The target is a bacterial cytotoxic translational repressor.

Target sequence: MKILIIERTDKFKIEYKKLPENIKKAFKIQFTKFIDHPYAEFHPSLRVKRIQGTTNVFEMTITMGIRMTWQYIEDGILLRNIGKHDKALNNP

Starting minibinder: GIREAYEAADEAFDRLVEAVKDAESTDEIIRKGLVSMTFLALEMDEADLSDRDALEVLAYLGDRILERLGVRLRAEKTPDRAIFRYLR

Here is the predicted structure of the unmutated complex.
């Protein structure tokens, strides 16, 4: 496994702080599934997709209405945004 | 605040203990450790701690881990260097 670092943007930190507790619980469940297979063969419930118009920004499903985006970096991943589906796609 | 950060450190400790008990490989321990530390970092982000306070919470977590493992470090002095030894 190559992930040694989990970085967060300031935007991610602000967005995460605003999430309701039930959504934070969902994030923890989905993030655990993600870390189990973080490069390929992603858990189906994550519905991983590359963001259209980017070369290296990806999204996963946290809940039906909430997505998280990330990109891979040298020694890990950078968590970029977490929030409503439309908002996450518009500002990946 | 700092109280929530200490609670999150206790939760991270519990997750790490369970991860070590349940893991089948070193890679699995590392991944579960990464998850646990990520969750702690997110709670500490919310607590908006100073660097000093954040280091104190992390030191607290480290102390718990060492105590749980029954590990103490003792400096032993020889004529030309100090030697550290685990106590059991």
């Amino acid at each position: 496994m190559k992930i040694l670092i989990i970085e967060r943007t300031d935007k991610f930190k602000i967005e995460y702080k605003k999430l309701p507790e039930n959504i934070k619980k969902a994030f923890k469940i989905q993030f655990t599934k993600f870390i189990d297979h973080p490069y390929a063969e992603f858990h189906p419930s994550l519905r991983v997709k590359r963001i259209q118009g980017t070369t290296n920004v990806f999204e996963m499903t946290i809940t039906m209405g909430i997505r998280m985006t990330w990109q891979y970096i040298e020694d890990g991943i950078l968590l970029r945004n977490i929030g409503k589906h439309d908002k996450a796609l518009n500002n990946p | 605040g700092i109280r929530e950060a200490y609670e999150a450190a206790d939760e991270a400790f519990d997750r790490l203990v369970e991860a070590v008990k349940d893991a089948e490989s070193t890679d699995e321990i590392i991944r579960k450790g990464l998850v646990s530390m990520t969750f702690l970092a997110l709670e500490m982000d919310e607590a908006d701690l100073s660097d000093r306070d954040a280091l104190e919470v992390l030191a607290y977590l480290g102390d718990r881990i060492l105590e749980r493992l029954g590990v103490r470090l003792r400096a032993e002095k020889t004529p030309d260097r100090a030697i550290f030894r685990y106590l059991r």

All structures and outcomes here come from computational prediction, and none has been measured at the bench.

The first variant is T38Y, in the binder's second helix, where the threonine rests against the target's F31. It is predicted to bind far more weakly than the starting design, which remains the incumbent. The binder can no longer be placed reliably on the target, probably because a tyrosine ring needs much more room than the threonine leaves.

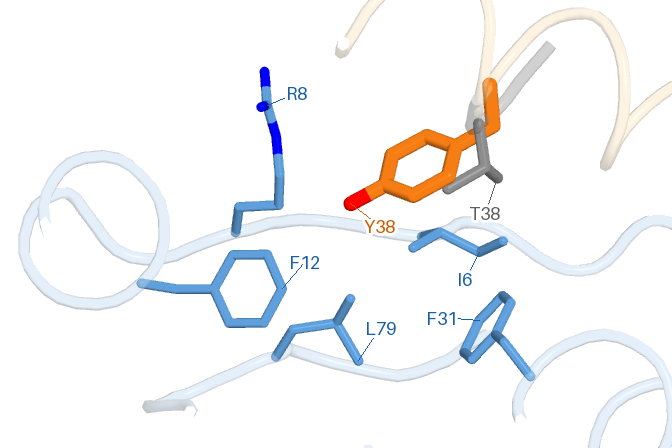
T38Y is shown with target I6, R8, F12, F31 and L79, with the old side chain in gray, the new one in orange and the target's residues in blue. These views use one predicted model apiece and draw its polar contacts as dashes; the description keeps to bonds found in a majority of the models.

On the same helix, R31Y replaces an arginine that lies against target I35. This variant ranks lower. The tyrosine only grazes target M1, K2, I3 and I35, and binder R15 ends up near another positive charge, target K28. A rigid ring may follow this surface less well than the flexible arginine does.

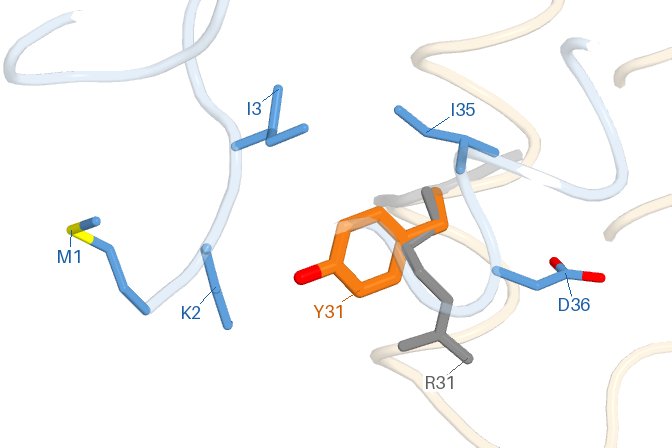
R31Y is shown beside target M1, K2, I3, I35 and D36.

L34F enlarges a leucine that sits on target I3 and I6. Predicted binding is essentially unchanged, and the leucine stays. The phenylalanine meets target I3 and L4, while binder T38 takes up contact with I6, so the hydrophobic packing seems to be redistributed without net gain.

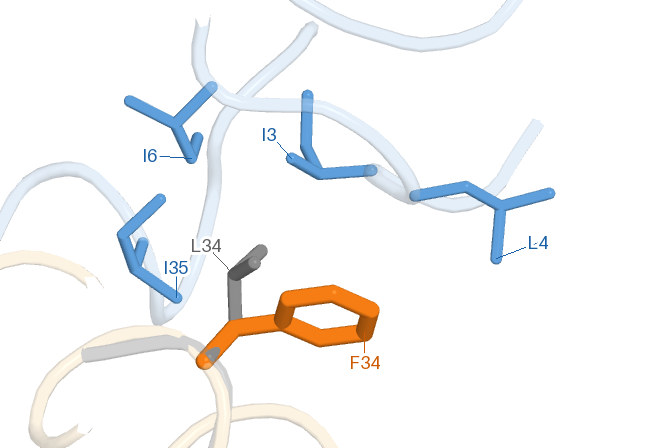
L34F appears with target I3, L4, I6 and I35.

Binder F39 nestles against F27, K28 and F31 on a target helix, and F39R exchanges it for arginine. The result is expected to be a much weaker binder. No dependable arrangement of the complex emerges. The likely trouble is that aromatic packing is lost while a positive charge arrives at a largely nonpolar patch, next to a lysine.

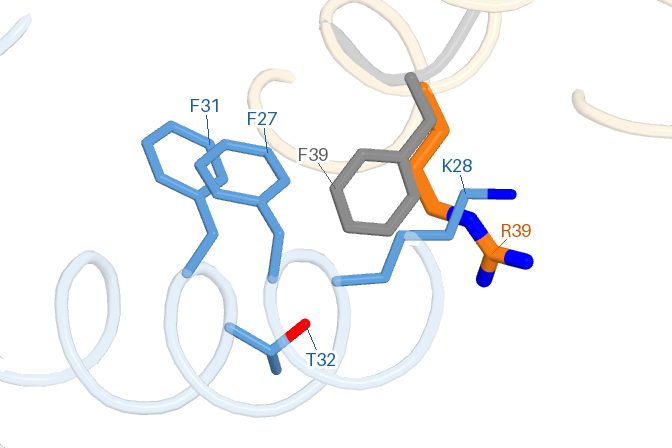
F39R is drawn with target F27, K28, F31 and T32.

E43Y removes a glutamate that forms a salt bridge with target K28. The variant ranks about level with the incumbent and is not kept. Tyrosine makes only glancing contact with the lysine, which suggests that the salt bridge contributes little overall.

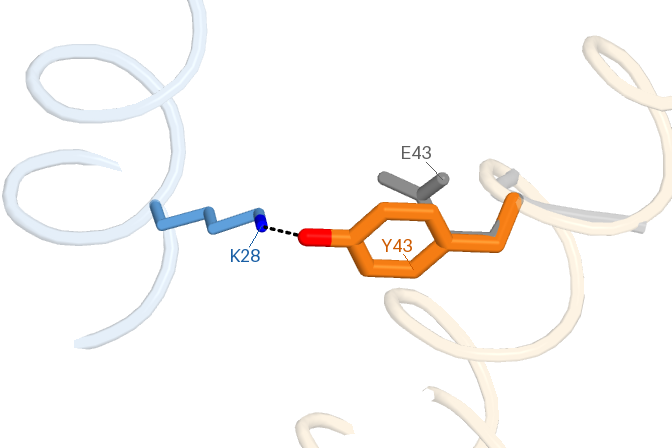
E43Y is shown next to target K28.

E43N puts a short, neutral amide in place of the same partner of target K28. Again, predicted binding hardly moves, and the glutamate stays. The asparagine just brushes K28. With such different side chains tolerated, the ion pair may be worth little more than the interactions with water that it displaces.

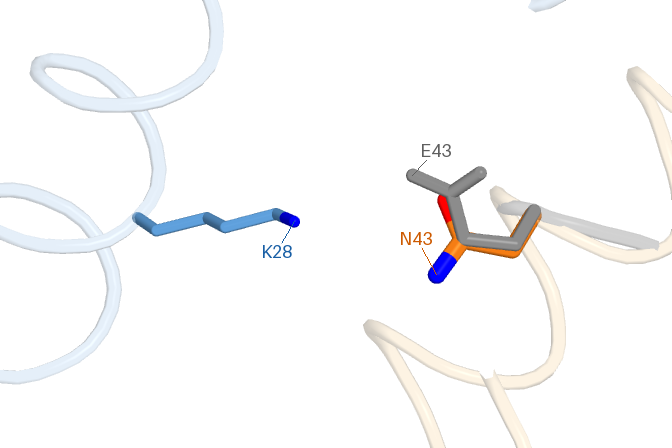
E43N is shown next to target K28.

V35F puts a ring where the binder's valine contacts target I35. The replacement is predicted to impair binding. The binder's position becomes uncertain, so there are no new contacts to trust, but a plausible reading is that the two helices approach too closely here to admit phenylalanine.

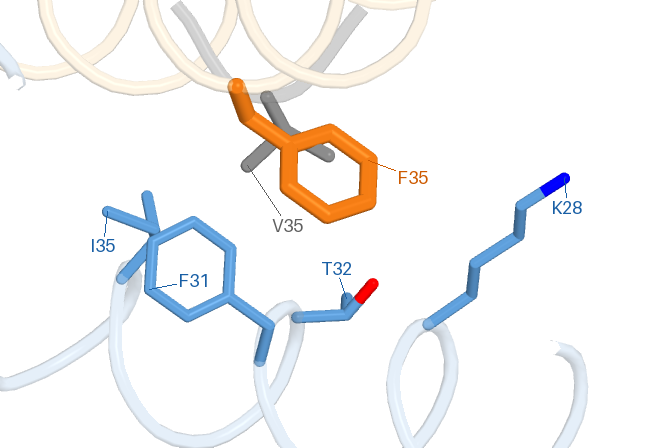
V35F appears with target K28, F31, T32 and I35.

E46K reverses the charge of a residue that leans on target K17 and pairs with target K24. It ranks about the same and is set aside. The lysine still touches K17 and finds a salt bridge with target E21, though it now sits near the positive K24. Meanwhile, binder E43 trades its bridge to target K28 for a hydrogen bond to Y16. On a surface offering both charges, the gains and losses probably cancel.

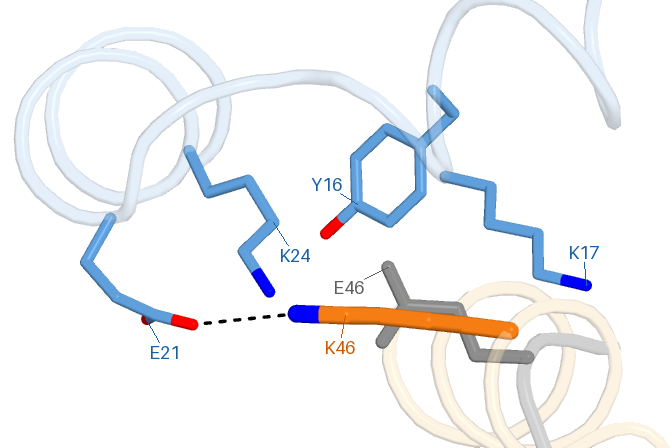
E46K is drawn with target Y16, K17, E21 and K24.

F39L substitutes a smaller hydrophobic side chain for the ring that contacts target F27, K28 and F31. This variant is predicted to bind more weakly. Leucine reaches F27 and K28 but misses F31. Elsewhere, binder D27 gains contact with target K2, binder D45 leaves target K13, and binder E46 approaches the target's negative E21. Hydrophobicity alone seems insufficient at 39, where the ring's reach probably matters too.

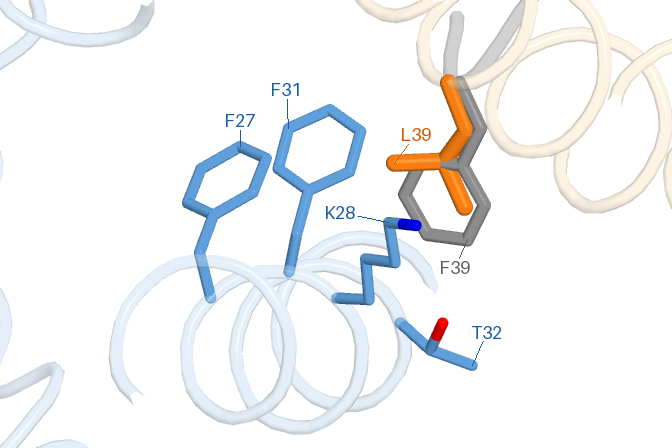
F39L is shown with target F27, K28, F31 and T32.

T38Q swaps the threonine on target F31 for a longer side chain that is still polar. A weaker binder is expected. The complex has no well-defined geometry, and since glutamine is flexible and has no ring, extra length alone may be hard to accommodate here.

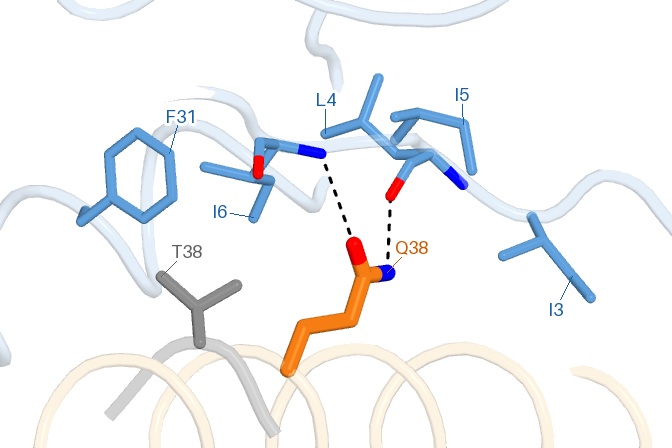
T38Q appears with target I3, L4, I5, I6 and F31.

T38W brings tryptophan to that same contact with target F31, and it ranks lower than the incumbent. The indole reaches target I6, F27, F31 and L79, but the binder shifts. Its L42 loses target F27, its D45 loses target R8 and K13, and its R15 and E43 move near like charges. The new packing apparently comes at the expense of the surrounding fit.

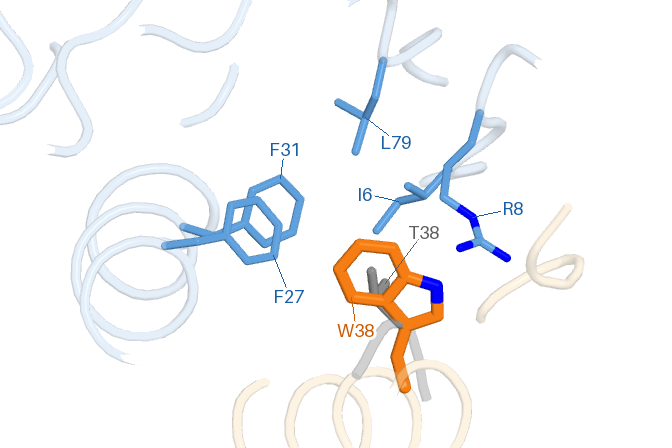
T38W is drawn with target I6, R8, F27, F31 and L79.

One helical turn along, L42R replaces a leucine lodged against target R8, Y16 and F27. It is predicted to impair binding severely. No trustworthy placement of the binder is found, presumably because arginine would have to bury its charge among aromatic rings and close to the target's own R8.

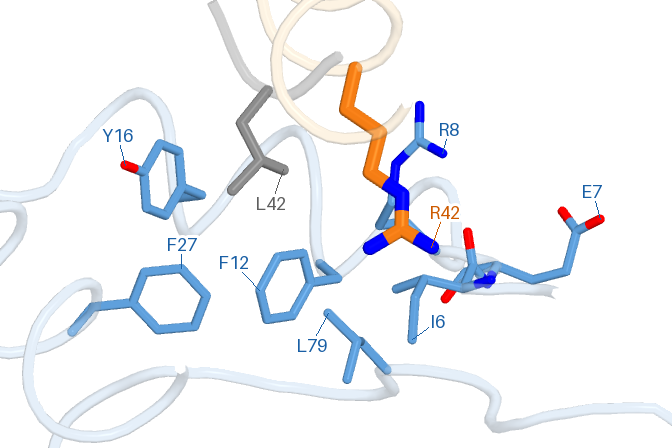
L42R is laid onto the earlier design's pose, with target residues including R8, F12, Y16 and F27.

D45E adds a methylene to an aspartate that forms a salt bridge with target R8 and touches K13. The variant is predicted to bind more tightly and becomes the incumbent. Glutamate keeps the bridge, though not the K13 contact. Farther off, binder D27 settles against target K2, and binder R31 gains contact with target I3 and a hydrogen bond to the backbone of I35. Binder T38 and L42 lose target F31 and F27, respectively. The longer acid may let the helix settle differently while still holding R8.

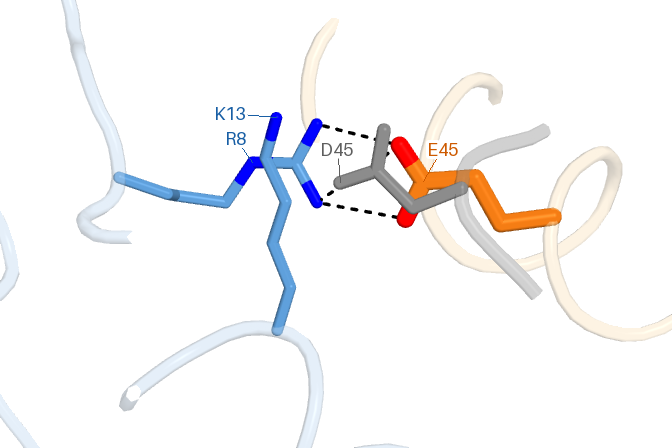
D45E is shown with target R8 and K13.

On this new background, D27W replaces an aspartate that lies against target K2 and forms a salt bridge with it. The variant ranks lower. Tryptophan still touches K2 but cannot pair with its charge. Binder R31 loses its newly gained contacts and L34 loses target I5, although T38 and L42 gain packing with target aromatics. The bulky ring may unsettle this end of the helix.

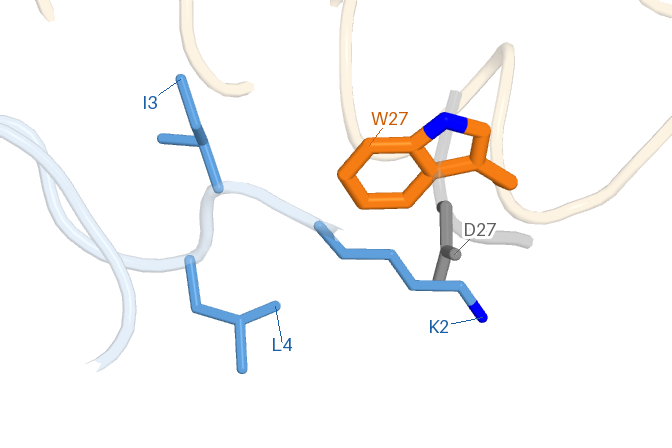
D27W appears with target K2, I3 and L4.

A41W places a large ring where the binder's alanine only skims target R8. It is predicted to improve binding greatly, making A41W+D45E the incumbent. The tryptophan itself also only skims R8, so its direct contacts do not explain the gain. Elsewhere, binder L42 moves from target R8 to F12, binder E45 touches target K13, and binder K77 forms a salt bridge with target D10, while the bridge from binder D27 to target K2 disappears. An indirect effect on how the binder sits is possible.

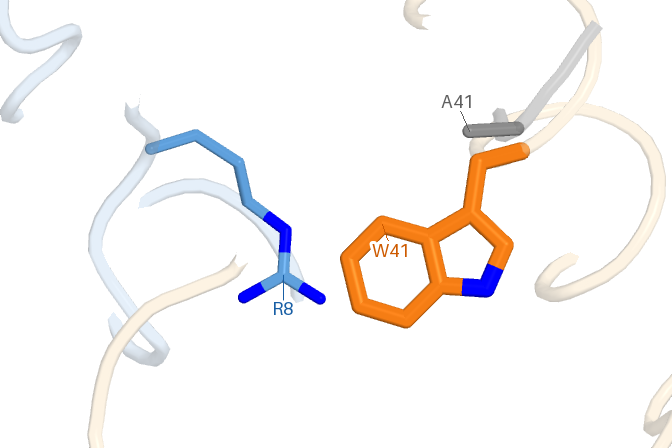
A41W is drawn beside target R8.

F39Y adds a hydroxyl to the ring lying on target F27, K28 and F31. Binding is predicted to be much the same, so phenylalanine is retained. Tyrosine preserves that packing and adds hydrogen bonds to target T32 and the backbone of K28. These may only repay the cost of stripping water from the hydroxyl, leaving the ring as the part that matters.

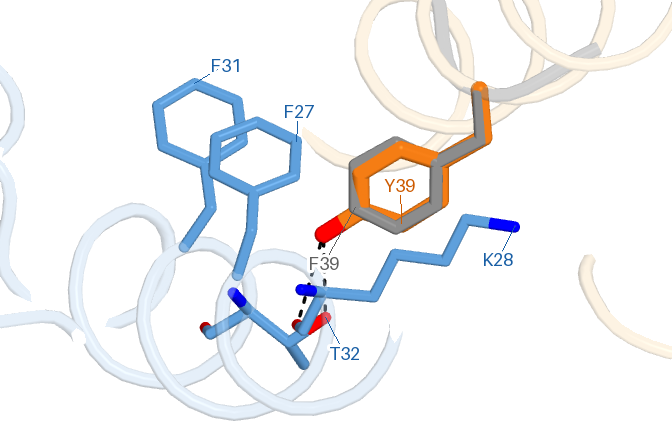
F39Y is shown with target F27, K28, F31 and T32.

S36A removes the hydroxyl from a serine with no consistent target contact. The variant is expected to be a far weaker binder. Alanine makes no lasting contact either. Binder I30 and L34 lose target L4, and R31 loses target I3, while binder D27, T38 and W41 gain interactions with target K2, I6 and E7, respectively. These exchanges do not account for so large a drop; perhaps the serine supports the binder's own structure.

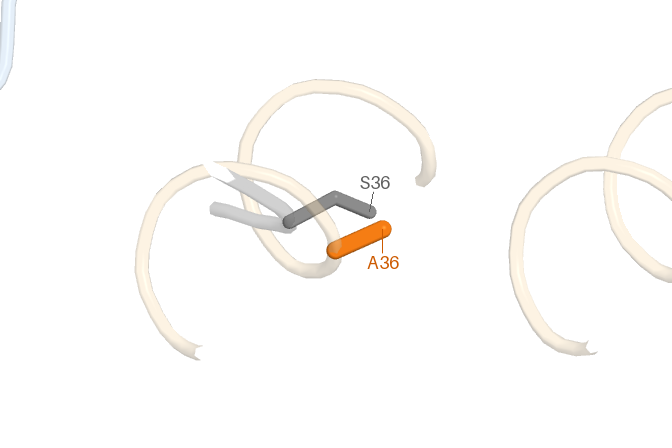
S36A is shown with no target residue near enough to draw.

Y86W alters the binder's second strand, where tyrosine lies against target L4 and shares a backbone hydrogen bond with it. The variant ranks alongside the incumbent and is not adopted. Tryptophan keeps both interactions. Binder D27 and K32 gain salt bridges to target K2 and D36, and binder L34 loses target I3. Either ring probably serves because backbone pairing does not require a particular side chain.

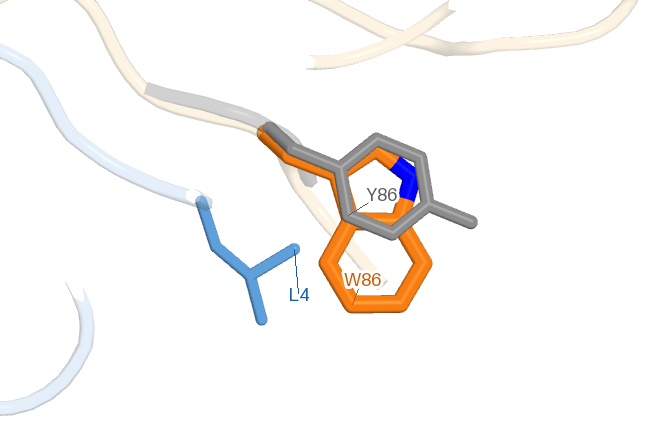
Y86W appears beside target L4.

The best design overall is A41W+D45E, which is predicted to bind far more tightly than the starting design and has a confidently modelled interface.

Final sequence: GIREAYEAADEAFDRLVEAVKDAESTDEIIRKGLVSMTFLWLEMEEADLSDRDALEVLAYLGDRILERLGVRLRAEKTPDRAIFRYLR

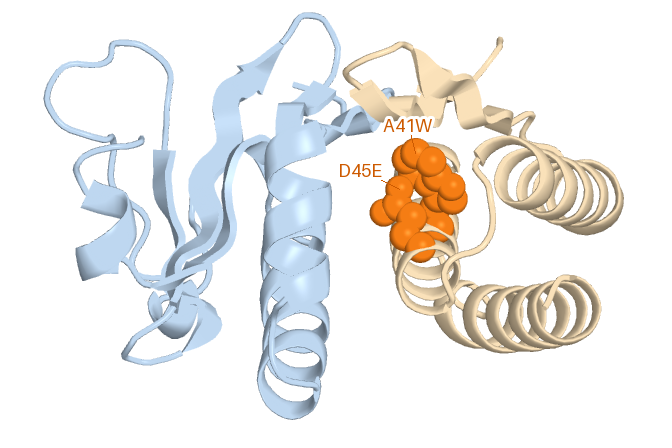
The final complex is shown with the target in pale blue, the binder in pale orange and the side chains of A41W+D45E as orange spheres.

For this target, the predictions favor a binder that presents a hydrophobic helix face beside a pairing strand. Binder D80, A82, F84 and Y86 make backbone hydrogen bonds with target D10, R8, I6 and L4, respectively, and position 86 accepts tyrosine or tryptophan. On the helix, I30, R31, L34 and V35 cover target I3 to I6, F31 and I35. Leucine or phenylalanine serves at 34, position 39 favors an aromatic ring against target F27, K28 and F31, and leucine suits 42, against target F12 and Y16. Tryptophan at 41 and serine at 36 are both strongly preferred to alanine, for reasons their direct contacts do not reveal.

Around this core, the binder's acids meet the target's basic residues. Glutamate is favored over aspartate at 45, opposite target R8, whereas 43 tolerates neutral residues and 46 a reversed charge. The predictions argue against arginine at 39 or 42, against shrinking 39 to leucine, against enlarging the threonine at 38, and against aromatic bulk at 27, 31 or 35.